# Sequence variation in a nanobody against a DUF86 domain-containing protein

The target is a DUF86 domain-containing protein from Actinomycetes.

Target sequence: MTSADLLAGLVRALDHLAELTALGRERFDADVLVRLAVERLWITAGNYAGAYRVAAGVEAGTEPWSELYGYRNVLAHMLPEEISDDRVWFETVERAQRLRDELPDYP

Starting nanobody, numbered sequentially along the chain: QVQLVESGGGSVQAGGSLRLSCAASGTIDSTYSLGWFRQAPGKEREGVAALRVRDGKTYYADSVKGRFTVSLDNAKNTVYLQMNSLKPEDTALYYCAAERPAFFVTLPPRFFDYWGQGTQVTVSA

Predicted structure:
Amino acid sequence: MTSADLLAGLVRALDHLAELTALGRERFDADVLVRLAVERLWITAGNYAGAYRVAAGVEAGTEPWSELYGYRNVLAHMLPEEISDDRVWFETVERAQRLRDELPDYP
Amino acid sequence: QVQLVESGGGSVQAGGSLRLSCAASGTIDSTYSLGWFRQAPGKEREGVAALRVRDGKTYYADSVKGRFTVSLDNAKNTVYLQMNSLKPEDTALYYCAAERPAFFVTLPPRFFDYWGQGTQVTVSA
């Protein structure tokens, strides 16, 4: 995949996260499938961010790539009981669009 | 398990400086974030500054930006808050806190799992 294709994948994942915030906190709290979808989308975003950083020759540790990949690692490796749903919702509301806006332009 | 012990609080006049220390017992590894919080009488606890252990990235509340600096001495497992240009509104009980796992630097107190007992800072006009 080209770096442009990887960036587009990251953008789509962040856009889907932002769209899921429209369901509201009450729906997120009540529906485990919505919570799992949000978690999976964060993991997908981190996977694309990690791949993009390498393909585009961006220095290791550069933001936002480092944070996106770090969150992927947390969500992929921790037991569900160790993951705070409140924290996941907070990060989705506060960060998904902001991180999307920080990305380079893409074709 | 992490235990946190704050020290360095005291009384100073406006414009003065203080340095708070927070000694952590147990292992603080790269998955932690360490933060400073404060609570004035009758107010809710608020985040002041936070530091991600993995890379030293910091985040500050707007009210302290440019005046306060958070730093970490990994060898001593100690986080510091250097407070300069202190104002009377900085008067509060200051807490050290930790969260794990940390990947985004954040300030809401509800996300921090381990707390110290606090150290008082009083700034007189």

Every structure and every effect described here comes from computational prediction, and none has been tested by experiment.

## F104W, P108E, R110I and F111Y

Scored F104W, P108E, R110I and F111Y, all in CDR3. Verdict: a large predicted loss. In the baseline, here the starting nanobody, F104 lies against target residues W42, E67, Y71, E91, R95 and L99, P108 touches F90, R110 forms a salt bridge with D86, and F111 covers D86, R87 and F90. The model finds no reliable placement for the quadruple mutant. Part of the cause may be R110I, since isoleucine carries no charge to pair with D86, but the four mutations cannot be separated. The baseline is unchanged.

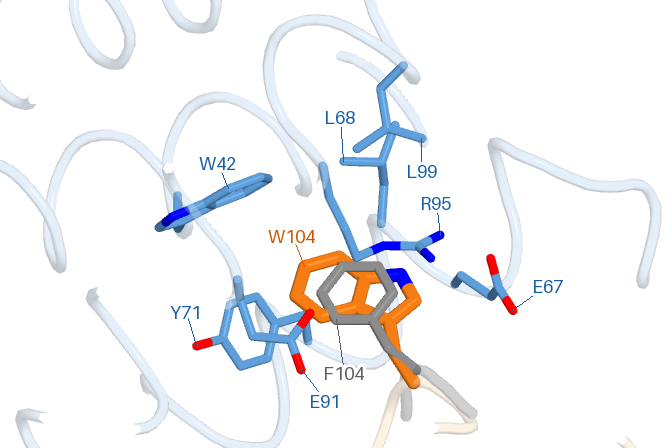
Close-up of F104W near target residues W42, E67, Y71, E91, R95 and L99, with the old side chain in gray, the new one in orange and the target in blue. Each close-up shows one of several predicted models, with close polar atoms joined by dashes; the discussion ignores those that don't recur across predictions.

## R52V, T106S, P108R and R110E

Put simply, the combination of R52V in CDR2 with T106S, P108R and R110E in CDR3 is predicted to make this binder stick to the target far less tightly. R52 forms salt bridges with target residues E63 and E67, and R110 forms one with D86. T106 rests on R87 and P108 on F90. None of these contacts can be assigned with confidence in the mutant. Charge offers a plausible reason: R52V removes a positive partner for two glutamates, while R110E sets a negative group facing D86. The baseline stays in place.

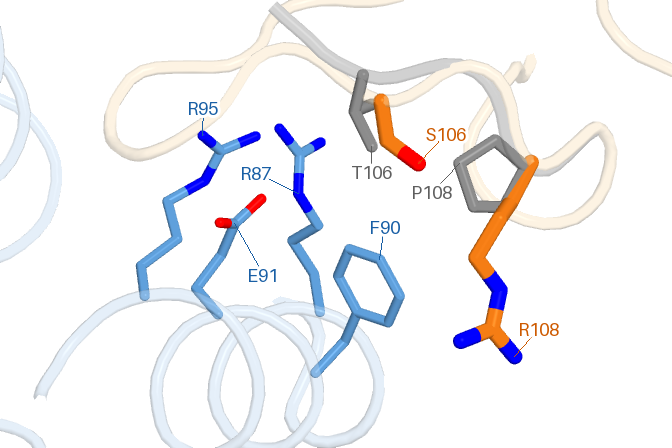
Close-up of P108R and T106S, laid onto the baseline's pose, near target residues R87, F90, E91 and R95.

## D55E, K57Y, E99T and F103Y

The D55E, K57Y, E99T and F103Y variant is set against the running best, and its predicted binding to the target is found to be inferior, by a plain margin. In CDR2, D55 sits close to target residue E63, an unfavorable pairing of like charges that D55E would not relieve, and K57 forms a salt bridge with E67. In CDR3, E99 forms a salt bridge with R87, and F103 lies on G70, Y71 and V74. The mutant's interface is not resolved with confidence. K57Y and E99T both give up a charged partner, which may contribute, though the set does not show which mutation matters. The baseline is retained.

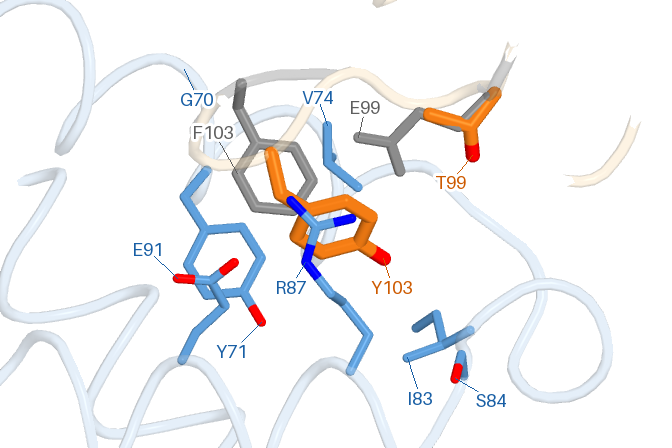
Close-up of F103Y and E99T, laid onto the baseline's pose, near target residues G70, Y71, V74 and R87.

## R52K, V105D, T106W and F111Q

As a result of R52K in CDR2 and V105D, T106W and F111Q in CDR3, predicted affinity toward the target is lost, and by a large amount. R52K keeps the positive charge that faces target residues E63 and E67, so charge alone does not mark it as the culprit. V105 reaches R95 through a backbone hydrogen bond, T106 sits against R87, and F111 covers D86, R87 and F90. The mutant yields no dependable pose. One likely contributor is F111Q, which replaces an aromatic ring with a polar chain, but no mutation is isolated. The baseline does not change.

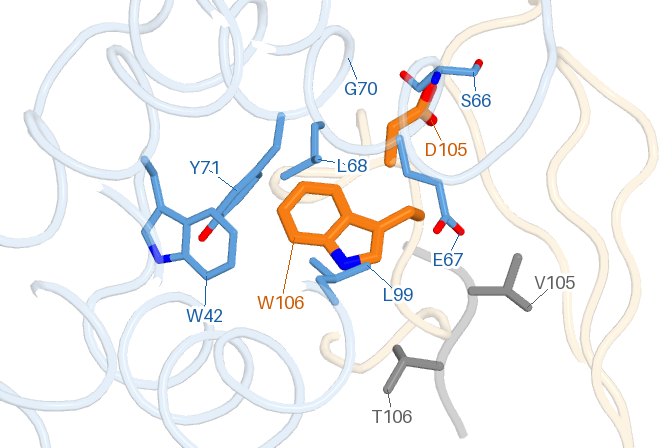
Close-up of T106W and V105D, laid onto the baseline's pose, near target residues W42, E67, Y71 and L99.

## V105W, P108L, R110K and F111V

Scored V105W, P108L, R110K and F111V, a set confined to CDR3. Verdict: a large predicted loss. The baseline residues supply a backbone hydrogen bond to target residue R95 (V105), a contact with F90 (P108), a salt bridge with D86 (R110) and a broad contact with D86, R87 and F90 (F111). In the mutant, the modelled interface is too uncertain to read. R110K preserves the positive charge and P108L remains hydrophobic, so the loss may owe more to the smaller, non-aromatic valine at 111 or the bulky tryptophan at 105. The baseline is kept.

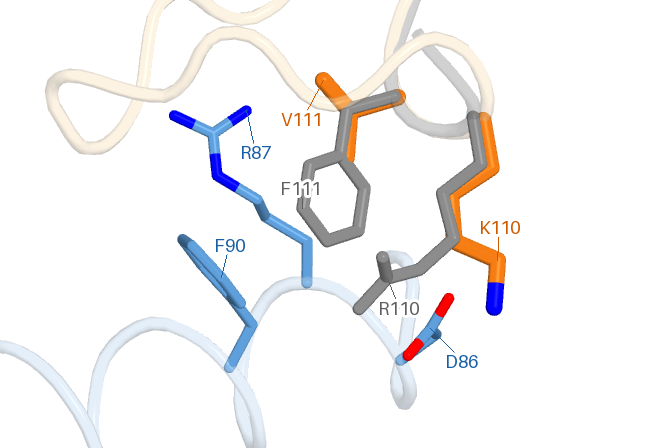
Close-up of F111V and R110K, laid onto the baseline's pose, near target residues D86, R87 and F90.

## R110Y

Put simply, R110Y is predicted to make this binder stick to the target far less tightly. This candidate isolates one CDR3 position. The arginine lies against target residue D86 and forms a salt bridge with it; with tyrosine there, the model no longer commits to a binding pose. Tyrosine is large enough to make contacts but has no positive charge to offer D86, which probably explains the loss. The baseline keeps R110.

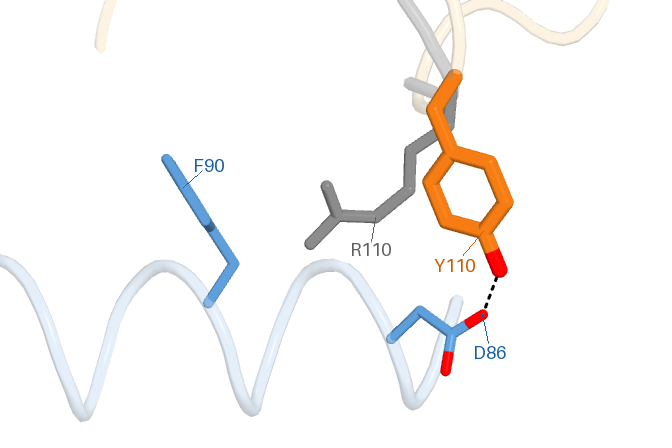
Close-up of R110Y near target residues D86 and F90.

## R52M, F103H, F104I and F111L

The R52M, F103H, F104I and F111L variant is set against the running best, and its predicted binding to the target is found to be far inferior. R52M replaces the CDR2 partner of target residues E63 and E67. The other three mutations remove CDR3 phenylalanines: F103 from G70, Y71 and V74, F104 from the wider surface between W42 and L99, and F111 from D86, R87 and F90. The variant's own contacts cannot be stated with confidence. Losing a positive charge and several phenylalanine rings together is a reasonable explanation, but the shares are unknown. The baseline stands.

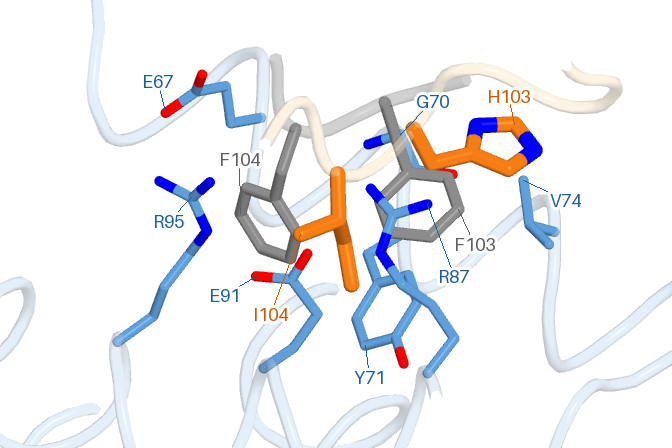
Close-up of F104I and F103H, laid onto the baseline's pose, near target residues E67, Y71, V74, E91 and R95.

## R52F, F103T, F104W and R110Y

As a result of R52F, F103T, F104W and R110Y, predicted affinity toward the target is lost, again by a large amount. R52 and R110 are the binder's positive partners for target residues E63 and E67 on one side and D86 on the other, and both become uncharged aromatics here. F103T also trades a large hydrophobic contact with G70, Y71 and V74 for a small polar residue. The model offers no trustworthy pose. R110Y is damaging by itself in the earlier candidate, so it may account for much of this result; the effect of F104W remains hidden. The baseline is unaltered.

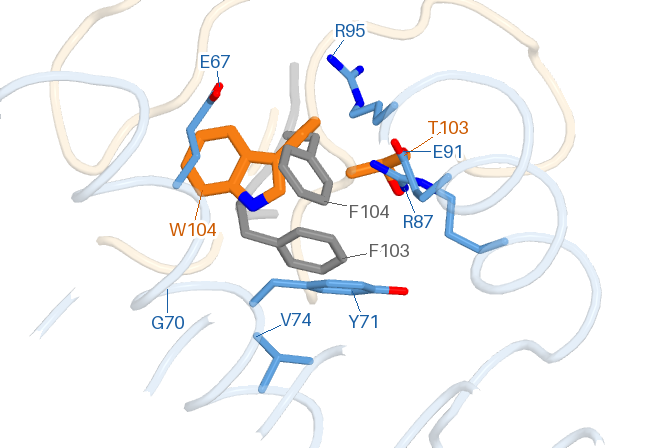
Close-up of F104W and F103T, laid onto the baseline's pose, near target residues E67, G70, Y71, V74 and R95.

## F111I

Scored F111I, a single mutation in CDR3. Verdict: a large predicted loss. F111 lies across target residues D86, R87 and F90, and replacing it leaves the predicted complex without a confident arrangement. Isoleucine is still hydrophobic, so greasiness alone seems not to be enough; the flat aromatic ring, which can stack on F90 and lie against R87, is the likelier requirement. The baseline retains F111.

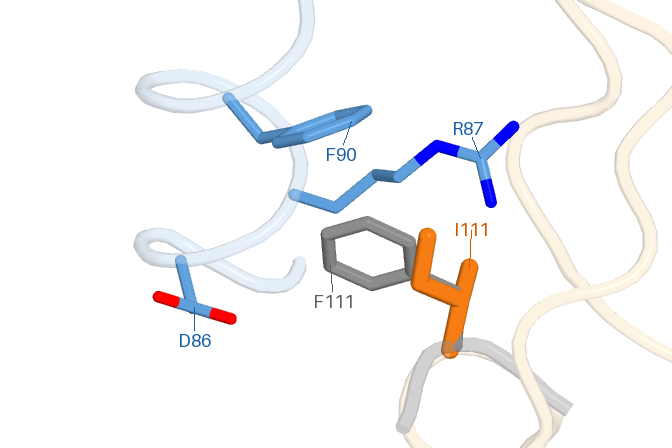
Close-up of F111I near target residues D86, R87 and F90.

## P101T, F104I, R110Q and F111Y

Put simply, P101T, F104I, R110Q and F111Y together are predicted to make this binder stick to the target far less tightly. P101 rests on target residue M78, F104 on the patch that includes E67, Y71, E91 and R95, and F111 on D86, R87 and F90, while R110 pairs with D86. No interface emerges clearly for the mutant. Glutamine is polar but uncharged, so the lost salt bridge to D86 is one probable factor. F111Y keeps an aromatic ring, yet its own effect cannot be judged in this company. The baseline carries on.

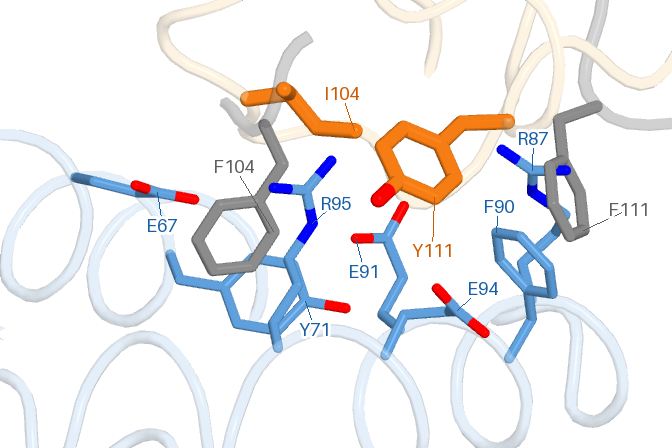
Close-up of F104I and F111Y near target residues E67, Y71, R87, F90 and R95.

## R52T, E99R, F103K and F104Y

The R52T, E99R, F103K and F104Y variant is set against the running best, and its predicted binding to the target is found to be far inferior. In the baseline, R52 pairs with target residues E63 and E67, and E99 pairs with R87. E99R reverses that second charge, placing arginine near arginine, while F103K puts a charged chain where a phenylalanine met G70, Y71 and V74. The model cannot place the mutant reliably. Charge repulsion at R87 is a plausible contributor, with the four effects still entangled. The baseline remains.

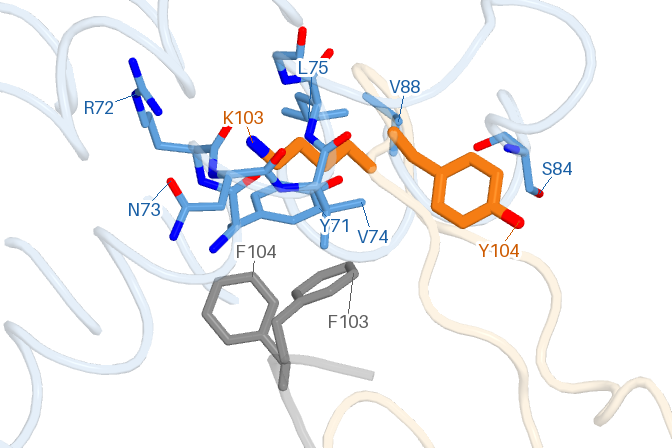
Close-up of F104Y and F103K, laid onto the baseline's pose, near target residues Y71, V74, L75 and S84.

## R54Y, K57H, E99Y and F103V

As a result of R54Y and K57H in CDR2 and E99Y and F103V in CDR3, predicted affinity toward the target is gained, by a plain margin. Y54 keeps a hydrogen bond to target residue S66. H57 gives up the salt bridge with E67 and only grazes G61 and E63. Y99 exchanges a salt bridge with R87 for packing against it, and V103 still covers G70, Y71 and V74 while adding E67.

The loop's backbone bonds also shift: P101 now reaches R87 and T106 reaches R95, replacing those from F104 and V105. L107 gains contact with R87, while F104 loses Y71. A tyrosine ring lying on arginine is a favorable pairing that may help, but the credit belongs to the set. All four mutations enter the new baseline.

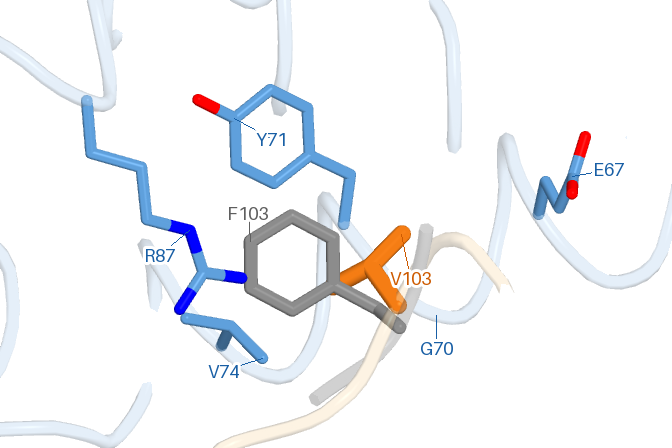
Close-up of F103V near target residues E67, G70, Y71, V74 and R87.

## F104P

Scored F104P, one mutation in CDR3. Verdict: a large predicted loss. In the new baseline, F104 lies against target residues E67, E91, R95 and L99. With proline, no confident pose is recovered. Proline is much smaller and has no aromatic ring, so it probably cannot fill the same space. The baseline keeps F104.

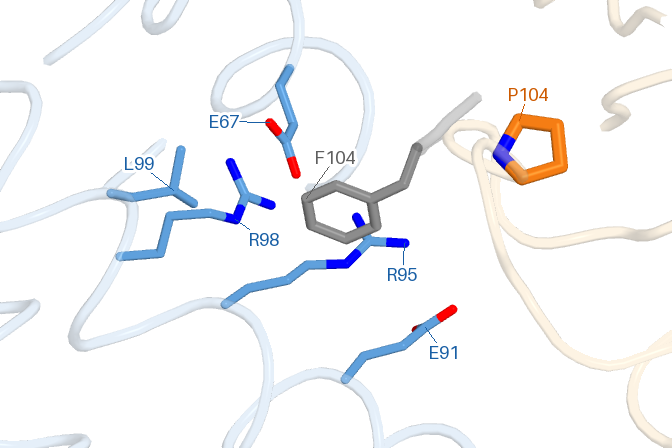
Close-up of F104P near target residues E67, E91, R95 and L99.

## F111S

Put simply, F111S is predicted to make this binder stick to the target far less tightly. F111 still covers target residues D86, R87 and F90 in the current baseline, and the serine variant has no well-defined predicted interface. Serine is small and polar, leaving little to cover F90; like F111I, this candidate points to a need for the phenylalanine ring. The baseline is not replaced.

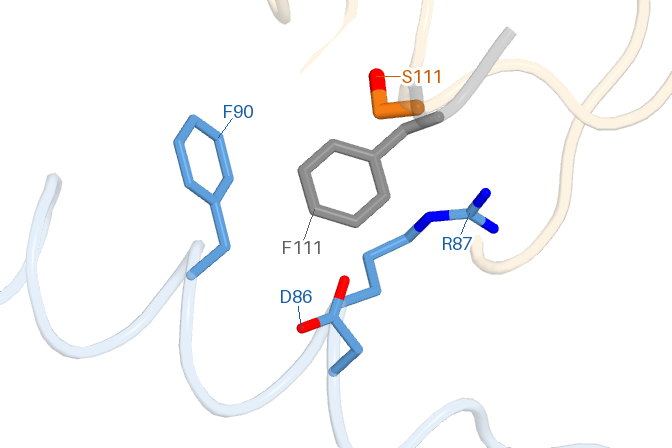
Close-up of F111S near target residues D86, R87 and F90.

## Y54R

The Y54R variant is set against the running best, and its predicted binding to the target is found to be superior, by a large margin. This CDR2 mutation restores the starting nanobody's arginine while leaving H57, Y99 and V103 in place. Y54 has a hydrogen bond to target residue S66. R54 also bonds to S66, and its side chain adds a hydrogen bond to that residue's backbone. F104 regains its contact with Y71. Arginine's capacity for several hydrogen bonds is a likely reason for the gain. R54 joins the baseline.

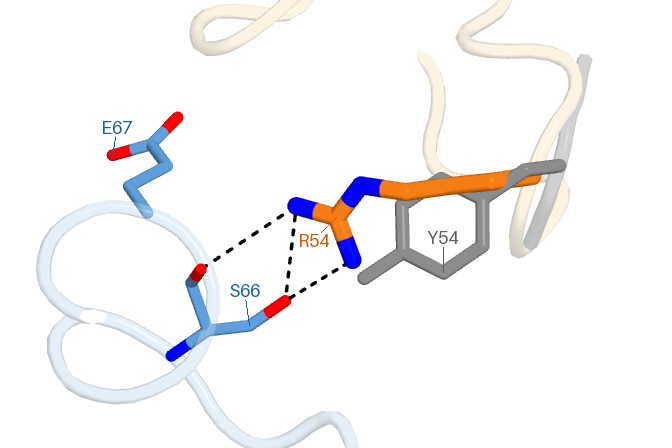
Close-up of Y54R near target residues S66 and E67.

## R52L, F104L, R110N and F111P

As a result of R52L, F104L, R110N and F111P, predicted affinity toward the target is lost, by a large amount. The mutations remove the arginines that pair with target residues E63, E67 and D86, along with two phenylalanines, one on E67, Y71, E91, R95 and L99 and the other on D86, R87 and F90. The computed pose is not dependable. Neither leucine nor asparagine carries a positive charge, so lost salt bridges probably contribute, though not necessarily alone. The baseline is preserved.

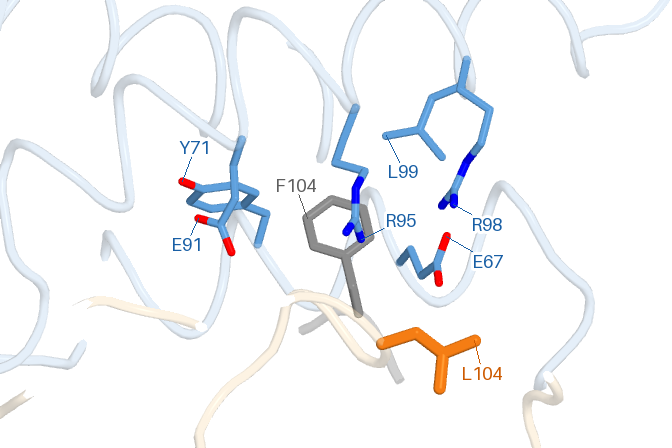
Close-up of F104L, laid onto the baseline's pose, near target residues E67, Y71, E91, R95 and L99.

## Y99M, R100S, L107T and P108I

Scored Y99M, R100S, L107T and P108I, all in CDR3. Verdict: a large predicted loss. Y99 packs against target residue R87, R100 makes only marginal contact with M78, E82 and R87, L107 lies on R87, F90 and E91, and P108 meets F90. The mutant has no clear predicted interface. L107T swaps a hydrophobic side chain for a smaller, more polar one, a possible weakness beside F90, but the joint change leaves the cause open. The baseline holds.

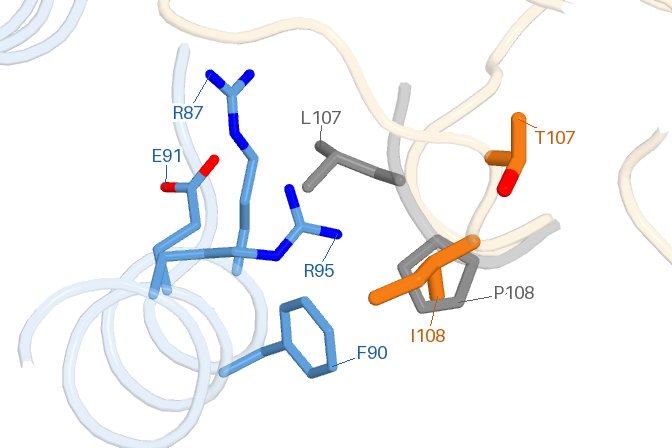
Close-up of L107T and P108I, laid onto the baseline's pose, near target residues R87, F90, E91 and R95.

## Best predicted design

The best design is the Y54R candidate, which differs from the starting nanobody by K57H, E99Y and F103V and is predicted to bind far better.

Final nanobody sequence: QVQLVESGGGSVQAGGSLRLSCAASGTIDSTYSLGWFRQAPGKEREGVAALRVRDGHTYYADSVKGRFTVSLDNAKNTVYLQMNSLKPEDTALYYCAAYRPAVFVTLPPRFFDYWGQGTQVTVSA

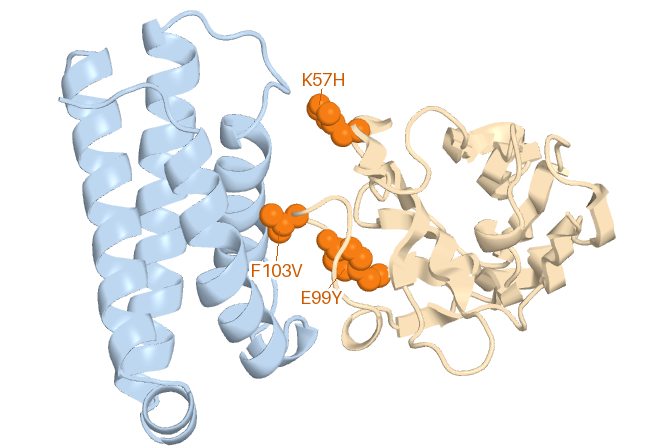
The whole final complex, with the target in pale blue, the binder in pale orange and the side chains that differ from the start as orange spheres.

## What this target wants from a binder

The predictions favor an aromatic anchor in CDR3 beside a positive charge. Phenylalanine at binder position 111 suits target residues D86, R87 and F90: isoleucine and serine each fail alone, while tyrosine was tried only in company. Arginine at 110 suits D86, and tyrosine fails there alone; lysine remains unresolved. Phenylalanine at 104 suits the patch around E67, Y71, E91, R95 and L99. Proline is a poor substitute, but tryptophan, tyrosine, isoleucine and leucine were never isolated.

In CDR2, arginine at 54 is clearly preferred over tyrosine in the improved background, where it bonds to S66. Arginine at 52 pairs with E63 and E67 and is best kept, although every replacement came with other mutations. Histidine at 57, tyrosine at 99 and valine at 103 work as a set, without proof that each one helps.

The predictions therefore advise against removing the positive charges that face E63, E67 and D86, and against trading the ring at 111 for an aliphatic or small polar side chain. Changes at 101, 105, 106, 107 and 108 call for caution, since they appeared only in losing combinations and their separate effects are unknown.